# Recognizing a charged loop on a DUF3848 protein

The DUF3848 domain-containing protein of Roseburia inulinivorans presents a mixed site: a polar loop carrying both charges, beside helices where greasy and charged side chains mingle. An antibody Fv must offset the cost of stripping water from the polar groups while fitting the nonpolar ones.

Target sequence: MVELYEKIKDCCELELTRRDHQLVKNVKQLIPDIMEFTNMILEPSNFDCDTDMYDTLKAHHMGIIQDLMDGMDNQDEVLVMDSLYGGLLEFISLFLEESE

Starting Fv: VH: QVQLVESGGGVVQPGRSLRLSCAASGFSISDYGMHWVRQAPGKGLEWVALITSEDDDQYYSDSVKGRFTISRDNSKNTLYLQLKSLRPDDTAVYYCVGELYDDEGTVDTHWGQGTLVTVSS VL: DIQMTQSPSSLSASIGDRVTITCRASRHVYKGVNWYQHKPGRAPKLLIYEASRLHAGVPSRFSGSGSGTDFTFTISSLQPEDFATYYCQQDVFAPHAFGGGTKVDIK

Structure prediction before any mutation:
């Protein structure tokens, strides 16, 4: 989970640093890891929390993933960056803070 | 000595085509994102087009999309802009620009002096 | 496409004055804003990139700040050679965009 966080962060920051418009291409390399994380979120047995909390987390995550996939499909660098750097990183960080 | 030199500007009638060239010396354009930027008389700067260094991906402003084509020949160290279906509001000085951000975000940028395109009947 | 709204469109100031120009992006552009100086008959010159980083060889009286949507460019003590038109530009997302420009006249 920390490894995925860092991979996403580094990918987004590389684009913000290099300005070479390679974000969508580079994010394709991360999709398998993102889908693995998503599969973990979609399995309720991985969570020991009440149903309302789980439904909220799941809905939030799936909203982020929908935006990411829409951005990837349309070559929309703005939507991809916002979904990852603002959306998915913040979401993953909730689990990093809980593991302290 | 780093230099970008644009050429191919001139006076043309509306609906005609023109090709601009930008010859680079003192650096290799293959490493740079290459752009065209224009300034119409009495107006501000307008970004026109980009060709990326990695995959030669092309991006255009909405004002020229479908009419202009950016391209480059790395073996000649030359950037091109093909201008088709020219309109009077395409009248401008056209600047060639090379831009490279390194891994620490430090920019290296080079501008030509521009070439004038005048579209009038 | 991202719009850059630059203000003011023109100003007059005396030598030694502090000059401030602002630029607002129509959506979040992180720190991806550059500032250019353009004088008649010359190519535009990059002064500030990544909102606040001074380009090589640019005098330290020029500075920039901001992130997200609101950006500021400052000349701390205006010099005679600083009369020009100044432009902000976002270059994080293609298509790139320039602001409308600010003409700085010296009184």
């Amino acid at each position: 989970m920390v490894e995925l966080y860092e991979k996403i962060k580094d990918c987004c920051e590389l684009e913000l640093t290099r300005r070479d418009h390679q974000l969508v291409k580079n994010v394709k390399q991360l999709i398998p890891d993102i889908m693995e994380f998503t599969n973990m979120i979609l399995e309720p047995s991985n969570f020991d929390c009440d149903t309302d909390m789980y439904d909220t987390l799941k809905a939030h995550h799936m909203g982020i993933i929908q935006d990411l996939m829409d951005g990837m499909d349309n070559q929309d660098e703005v939507l991809v960056m916002d979904s990852l750097y603002g959306g998915l990183l913040e979401f993953i960080s909730l689990f990093l803070e809980e593991s302290e | 000595q780093v230099q970008l030199v644009e050429s191919g500007g001139g006076v043309v009638q509306p609906g005609r085509s023109l090709r601009l060239s930008c010859a680079a010396s003192g650096f290799s354009i293959s490493d740079y994102g290459m752009h065209w930027v224009r300034q119409a008389p009495g107006k501000g700067l307008e970004w026109v087009a980009l060709i990326t260094s990695e995959d030669d991906d092309q991006y255009y402003s909405d004002s020229v999309k479908g009419r202009f084509t950016i391209s480059r020949d790395n073996s000649k160290n030359t950037l091109y802009l093909q201008l088709k279906s020219l309109r009077p509001d395409d009248t401008a000085v056209y600047y060639c620009v090379g831009e490279l951000y390194d891994d620490e975000g430090t920019v290296d940028t080079h501008w030509g002096q521009g070439t004038l395109v005048t579209v009038s009947s | 496409d991202i719009q850059m709204t630059q203000s003011p469109s023109s100003l007059s100031a005396s030598i030694g004055d502090r000059v401030t120009i602002t630029c607002r992006a129509s959506r979040h552009v992180y720190k991806g804003v550059n500032w250019y100086q353009h004088k008649p008959g010359r190519a535009p010159k990059l002064l500030i990139y990544e909102a606040s980083r001074l380009h090589a060889g640019v005098p330290s009286r020029f500075s920039g700040s901001g992130s997200g949507t609101d950006f500021t460019f400052t000349i701390s003590s205006l010099q005679p050679e600083d009369f020009a038109t100044y432009y902000c530009q976002q270059d994080v997302f293609a298509p790139h965009a320039f602001g409308g420009g600010t003409k700085v006249d010296i009184k």

All structures were computed, and each reported effect rests on a structure prediction model's score for the interface, not on measurement. Numbering is sequential along each chain; H: and L: mark the antibody's heavy and light chains, and unprefixed residues are the target's. The starting Fv was the first working design.

## H:Y101P

H:Tyr101, in CDR-H3, lay against Arg18 and Arg19 and made a backbone hydrogen bond to Arg18. With proline there, predicted affinity was lower. The new ring touched Arg18 and Asp20, but the hydrogen bond and Arg19 contact disappeared, probably outweighing contacts gained elsewhere.

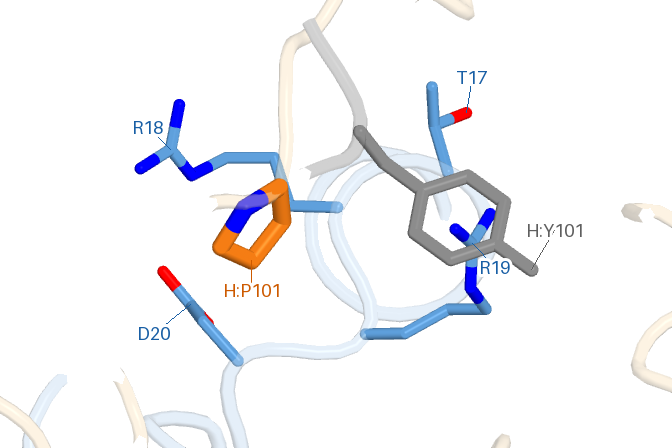
H:Y101P near Arg18, Arg19 and Asp20, with the old side chain gray, the new one orange and target residues blue. Each close-up shows one of several predicted models, with close polar atoms joined by dashes; the text goes by what most predictions agree on, which may be fewer bonds.

## H:Q58K and H:Y101F

H:Gln58, in CDR-H2 and without a steady target contact, became lysine, while H:Tyr101 lost its hydroxyl. The design was inferior by the score. H:Phe101 still met both arginines but lacked the backbone bond, and the lysine found no partner. The lost bond may explain the result, though neither swap was isolated.

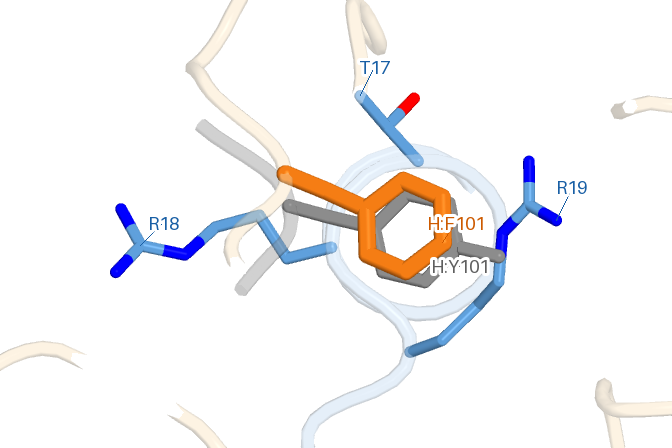
H:Y101F beside Arg18 and Arg19.

## H:D103P

Proline replaced H:Asp103, which formed a salt bridge from CDR-H3 to Arg18. The predicted effect was negative. Proline only grazed Thr17 and Arg18, so the lost charge pair or a stiffer loop may have been responsible.

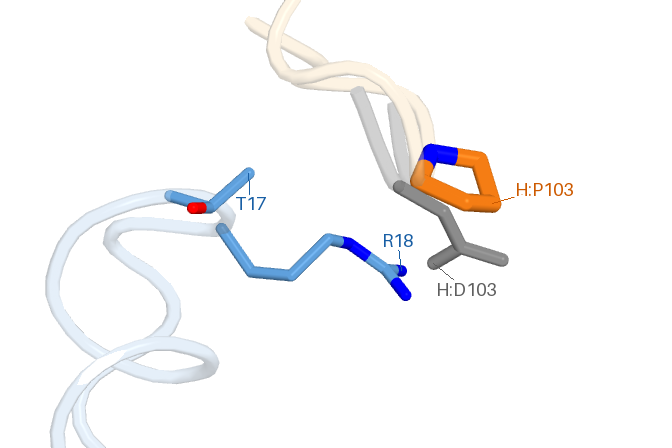
H:D103P near Thr17 and Arg18.

## H:D103T and L:Y30R

Threonine replaced the same aspartate, and arginine replaced L:Tyr30, a CDR-L1 residue resting on Leu16, Met81 and Tyr85 and hydrogen-bonded to Asp82. Predicted affinity was far lower, and the complex could not be modelled with confidence. Putting a charge on a largely nonpolar patch while removing a salt bridge plausibly hurt, but the blame cannot be divided.

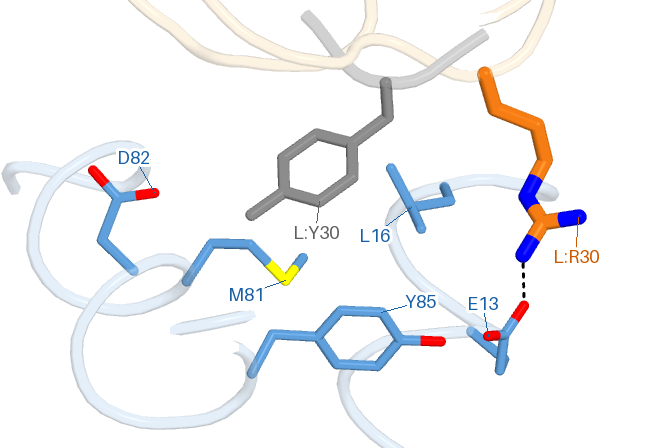
L:Y30R among Leu16, Met81, Asp82 and Tyr85.

## H:E104S

H:Glu104, which merely brushed Thr17 from CDR-H3, became serine. Predicted affinity was essentially unchanged. Serine was just as peripheral, suggesting that the charge contributed little.

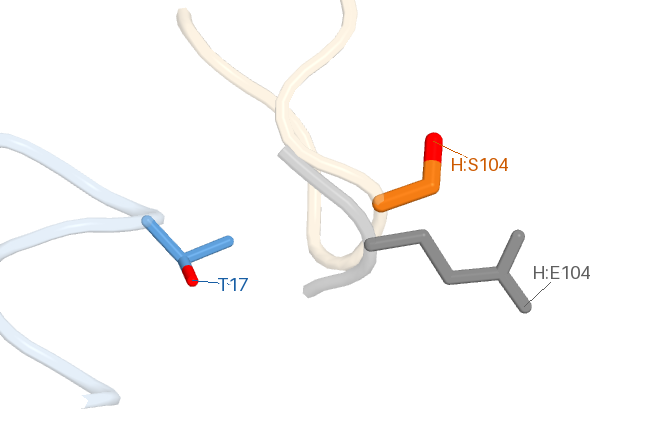
H:E104S near Thr17.

## H:Y59H and L:A94S

H:Tyr59 leaned on His21 from CDR-H2, while L:Ala94 in CDR-L3 scarcely reached His21 and Glu77. Swapping them for histidine and serine had a neutral predicted effect. The histidine kept the His21 contact and the serine made a backbone hydrogen bond to Glu77, which may have done little more than replace bonds to water.

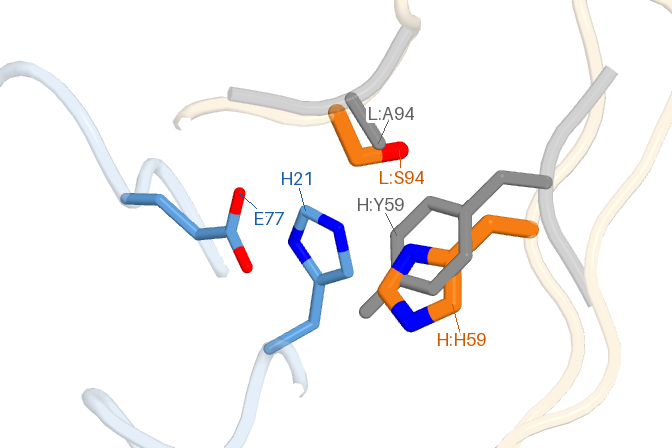
H:Y59H and L:A94S near His21 and Glu77.

## H:Y101L

Leucine took the place of H:Tyr101, the neighbor of both arginines. This design was inferior by the score. Leucine touched only Arg18 and, like proline and phenylalanine, lacked the backbone bond. Tyrosine may both cover the arginines and position the main chain.

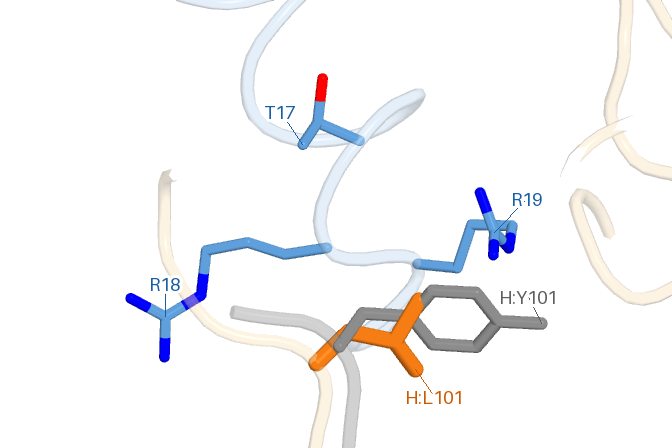
H:Y101L beside Arg18 and Arg19.

## L:F93Y

L:Phe93, in CDR-L3, sat against Glu77, Val78 and Met81 and was swapped for tyrosine. Predicted affinity was higher, and this became the working design. The ring kept the same partners, while H:Leu50 lost touch with His21. A hydroxyl may suit this partly polar surface, but the contacts did not explain the gain.

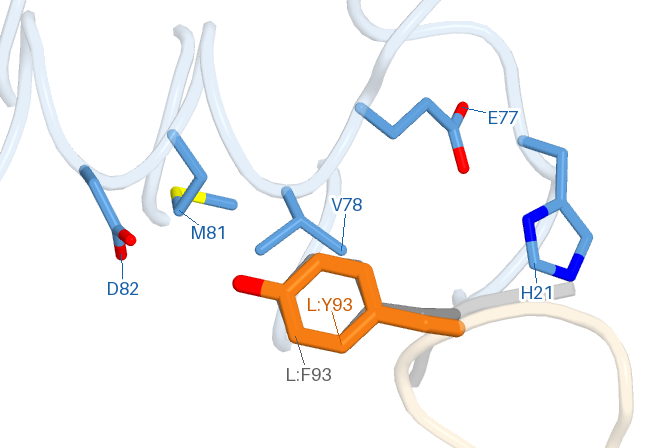
L:F93Y near Glu77, Val78 and Met81.

## H:S53I, H:Y59L and H:E99T

Neither H:Ser53 in CDR-H2 nor H:Glu99 in CDR-H3 held a steady target contact, whereas H:Tyr59 touched His21. They became isoleucine, threonine and leucine, respectively. The predicted effect was positive, and all three were carried forward.

H:Ile53 packed against Asp20 and made a backbone hydrogen bond to it, and neighboring H:Glu54 gained backbone bonds to Asp20 and Gln22. H:Leu59 kept His21, while H:Thr99 made no steady contact. A better-seated CDR-H2 is a likely reason, though no single swap can take the credit.

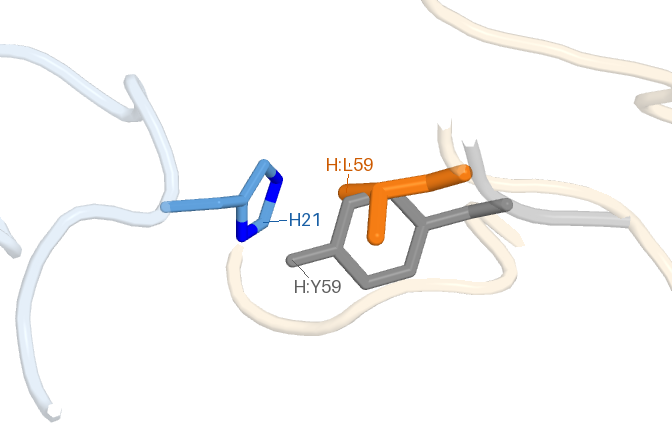
H:Y59L beside His21.

## H:E54I and H:D103E

Despite its backbone bonds, H:Glu54 held a negative charge close to Asp20, and H:Asp103 by now only skimmed Thr17 and Arg18. The design with isoleucine and glutamate at these positions was superior by the score and became the working design.

H:Ile54 kept both backbone bonds and packed against Gln22 without the repulsion. H:Glu103 remained marginal, while H:Tyr101 recovered its bond to Arg18, which had lapsed. Charge relief is a plausible explanation, although the swaps were not separated.

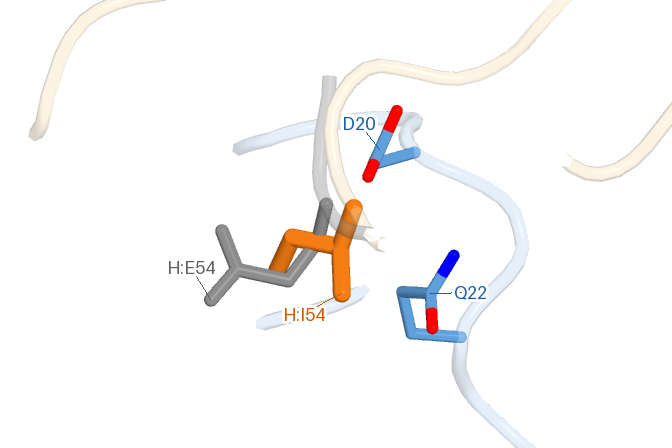
H:E54I beside Asp20 and Gln22.

## L:H96N

Asparagine replaced L:His96, a CDR-L3 residue that both packed against and hydrogen-bonded to His21. Predicted affinity was lower. The smaller side chain made no steady contact, and H:Thr52 and H:Ile53 let go of Asp20. The histidine pair probably helped align the target loop.

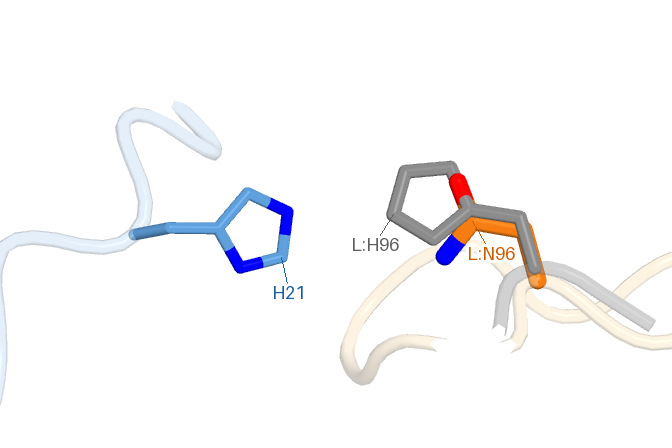
L:H96N near His21.

## H:I53S, L:G32S and L:D91T

H:Ile53, a partner of Asp20, reverted to serine. L:Gly32 in CDR-L1, barely reaching Arg19, also became serine, and threonine replaced L:Asp91, the CDR-L3 salt-bridge partner of Arg19. The predicted effect was strongly negative. Both new light-chain residues hydrogen-bonded to Arg19, but the charge pair was gone, as were the backbone bonds at H:53 and H:54. Either loss could have contributed.

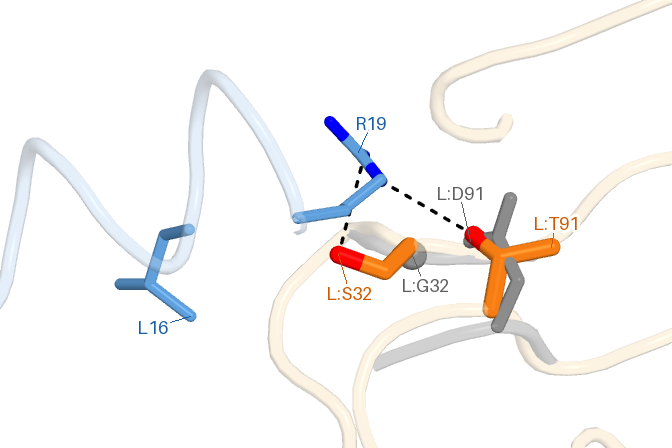
L:D91T and L:G32S near Leu16 and Arg19.

## H:E103W

H:Glu103, on the fringe of Thr17 and Arg18, became tryptophan. The design was level by the score and was not retained. The indole reached Leu14 and Arg18, but extra contact at this edge apparently added little.

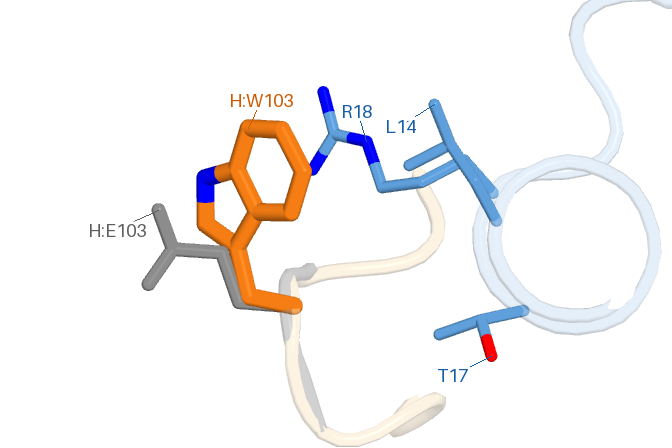
H:E103W near Leu14, Thr17 and Arg18.

## H:T52I

H:Thr52, nestled against Asp20 in CDR-H2, was swapped for isoleucine. Predicted affinity was far lower. Isoleucine met His21 instead, and both H:Ile53 and H:Ile54 lost their backbone bonds to Asp20. The larger, nonpolar side chain probably disturbed the close fit between the loops.

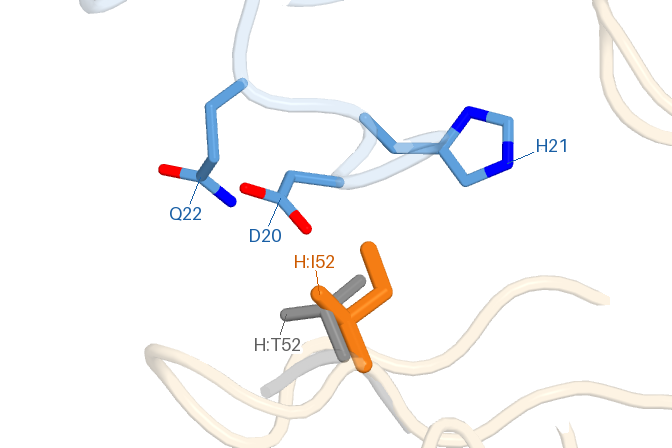
H:T52I near Asp20, His21 and Gln22.

## H:I53S, H:I54E and L:Y93F

The two isoleucines facing Asp20 and Gln22, and the tyrosine on Glu77, Val78 and Met81, all reverted to their starting residues. The result was inferior by the score. Phenylalanine kept the helical contacts, but the backbone bonds at H:53 and H:54 vanished and glutamate again approached Asp20. This was consistent with the earlier gains, without apportioning them.

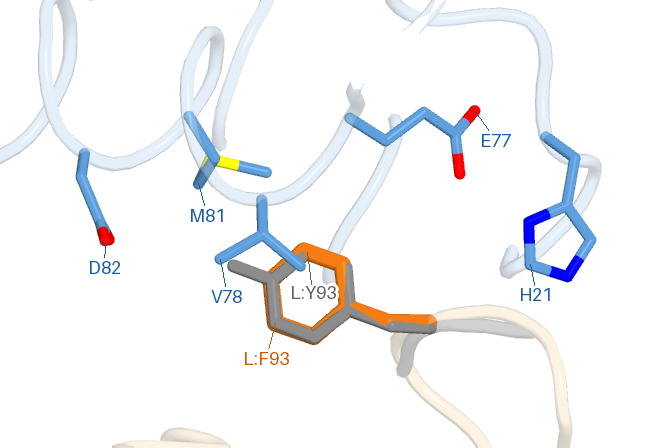
L:Y93F near Glu77, Val78 and Met81.

## H:G105R

Arginine replaced H:Gly105, which hardly touched Thr17 from CDR-H3. The predicted effect was negligible, and the glycine stayed. Arginine packed against Leu16 and Thr17 and hydrogen-bonded to the latter, but repulsion from nearby Arg19 may have cancelled the benefit.

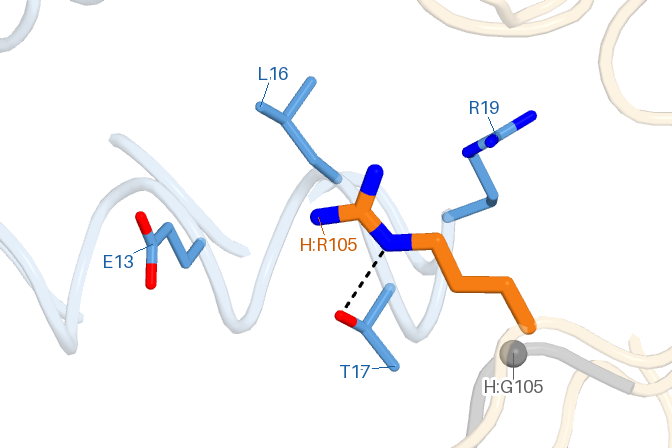
H:G105R near Leu16, Thr17 and Arg19.

## What the target asks of a binder

The best design combined H:S53I, H:E54I, H:Y59L, H:E99T, H:D103E and L:F93Y. It was far superior to the start by the score, with a confidently modelled interface.

Final Fv: VH: QVQLVESGGGVVQPGRSLRLSCAASGFSISDYGMHWVRQAPGKGLEWVALITIIDDDQLYSDSVKGRFTISRDNSKNTLYLQLKSLRPDDTAVYYCVGTLYDEEGTVDTHWGQGTLVTVSS VL: DIQMTQSPSSLSASIGDRVTITCRASRHVYKGVNWYQHKPGRAPKLLIYEASRLHAGVPSRFSGSGSGTDFTFTISSLQPEDFATYYCQQDVYAPHAFGGGTKVDIK

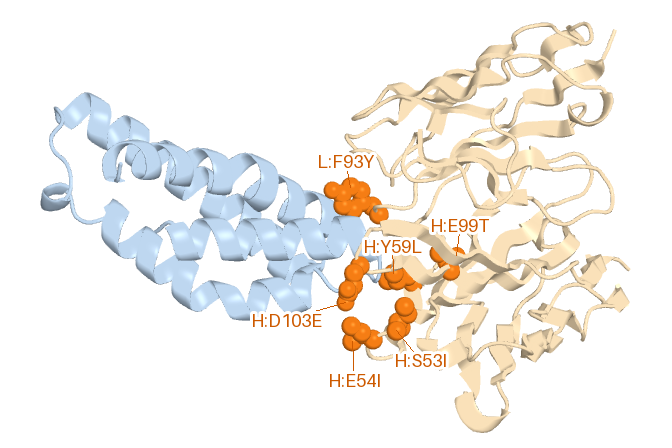
The final complex, with the target pale blue, the binder pale orange and side chains that differ from the start as orange spheres.

The predictions favor a close fit to the loop around Asp20: small, polar threonine at H:52, followed by isoleucines at H:53 and H:54 whose backbone bonds engage Asp20 and Gln22. His21 is best met by L:His96, with H:Leu59 alongside, and Arg18 and Arg19 by H:Tyr101.

On the helices, the favored designs place tyrosines at L:30 and L:93, on either side of Met81. Opposite charges complete the modelled interface: L:Asp91 and L:Glu50 at Arg19, H:Asp55 and H:Asp57 at Lys25, and L:Arg27 at Asp82. Of these, only L:Asp91 was varied, and never alone.

The predictions argue against added bulk at H:52, a smaller residue at L:96, replacing H:Tyr101, and proline at H:103. Less certainly, they discourage an acid beside Asp20, a charge at L:30, or loss of the acid at L:91. Extra contacts from the CDR-H3 edge at H:103 and H:105 brought no predicted gain.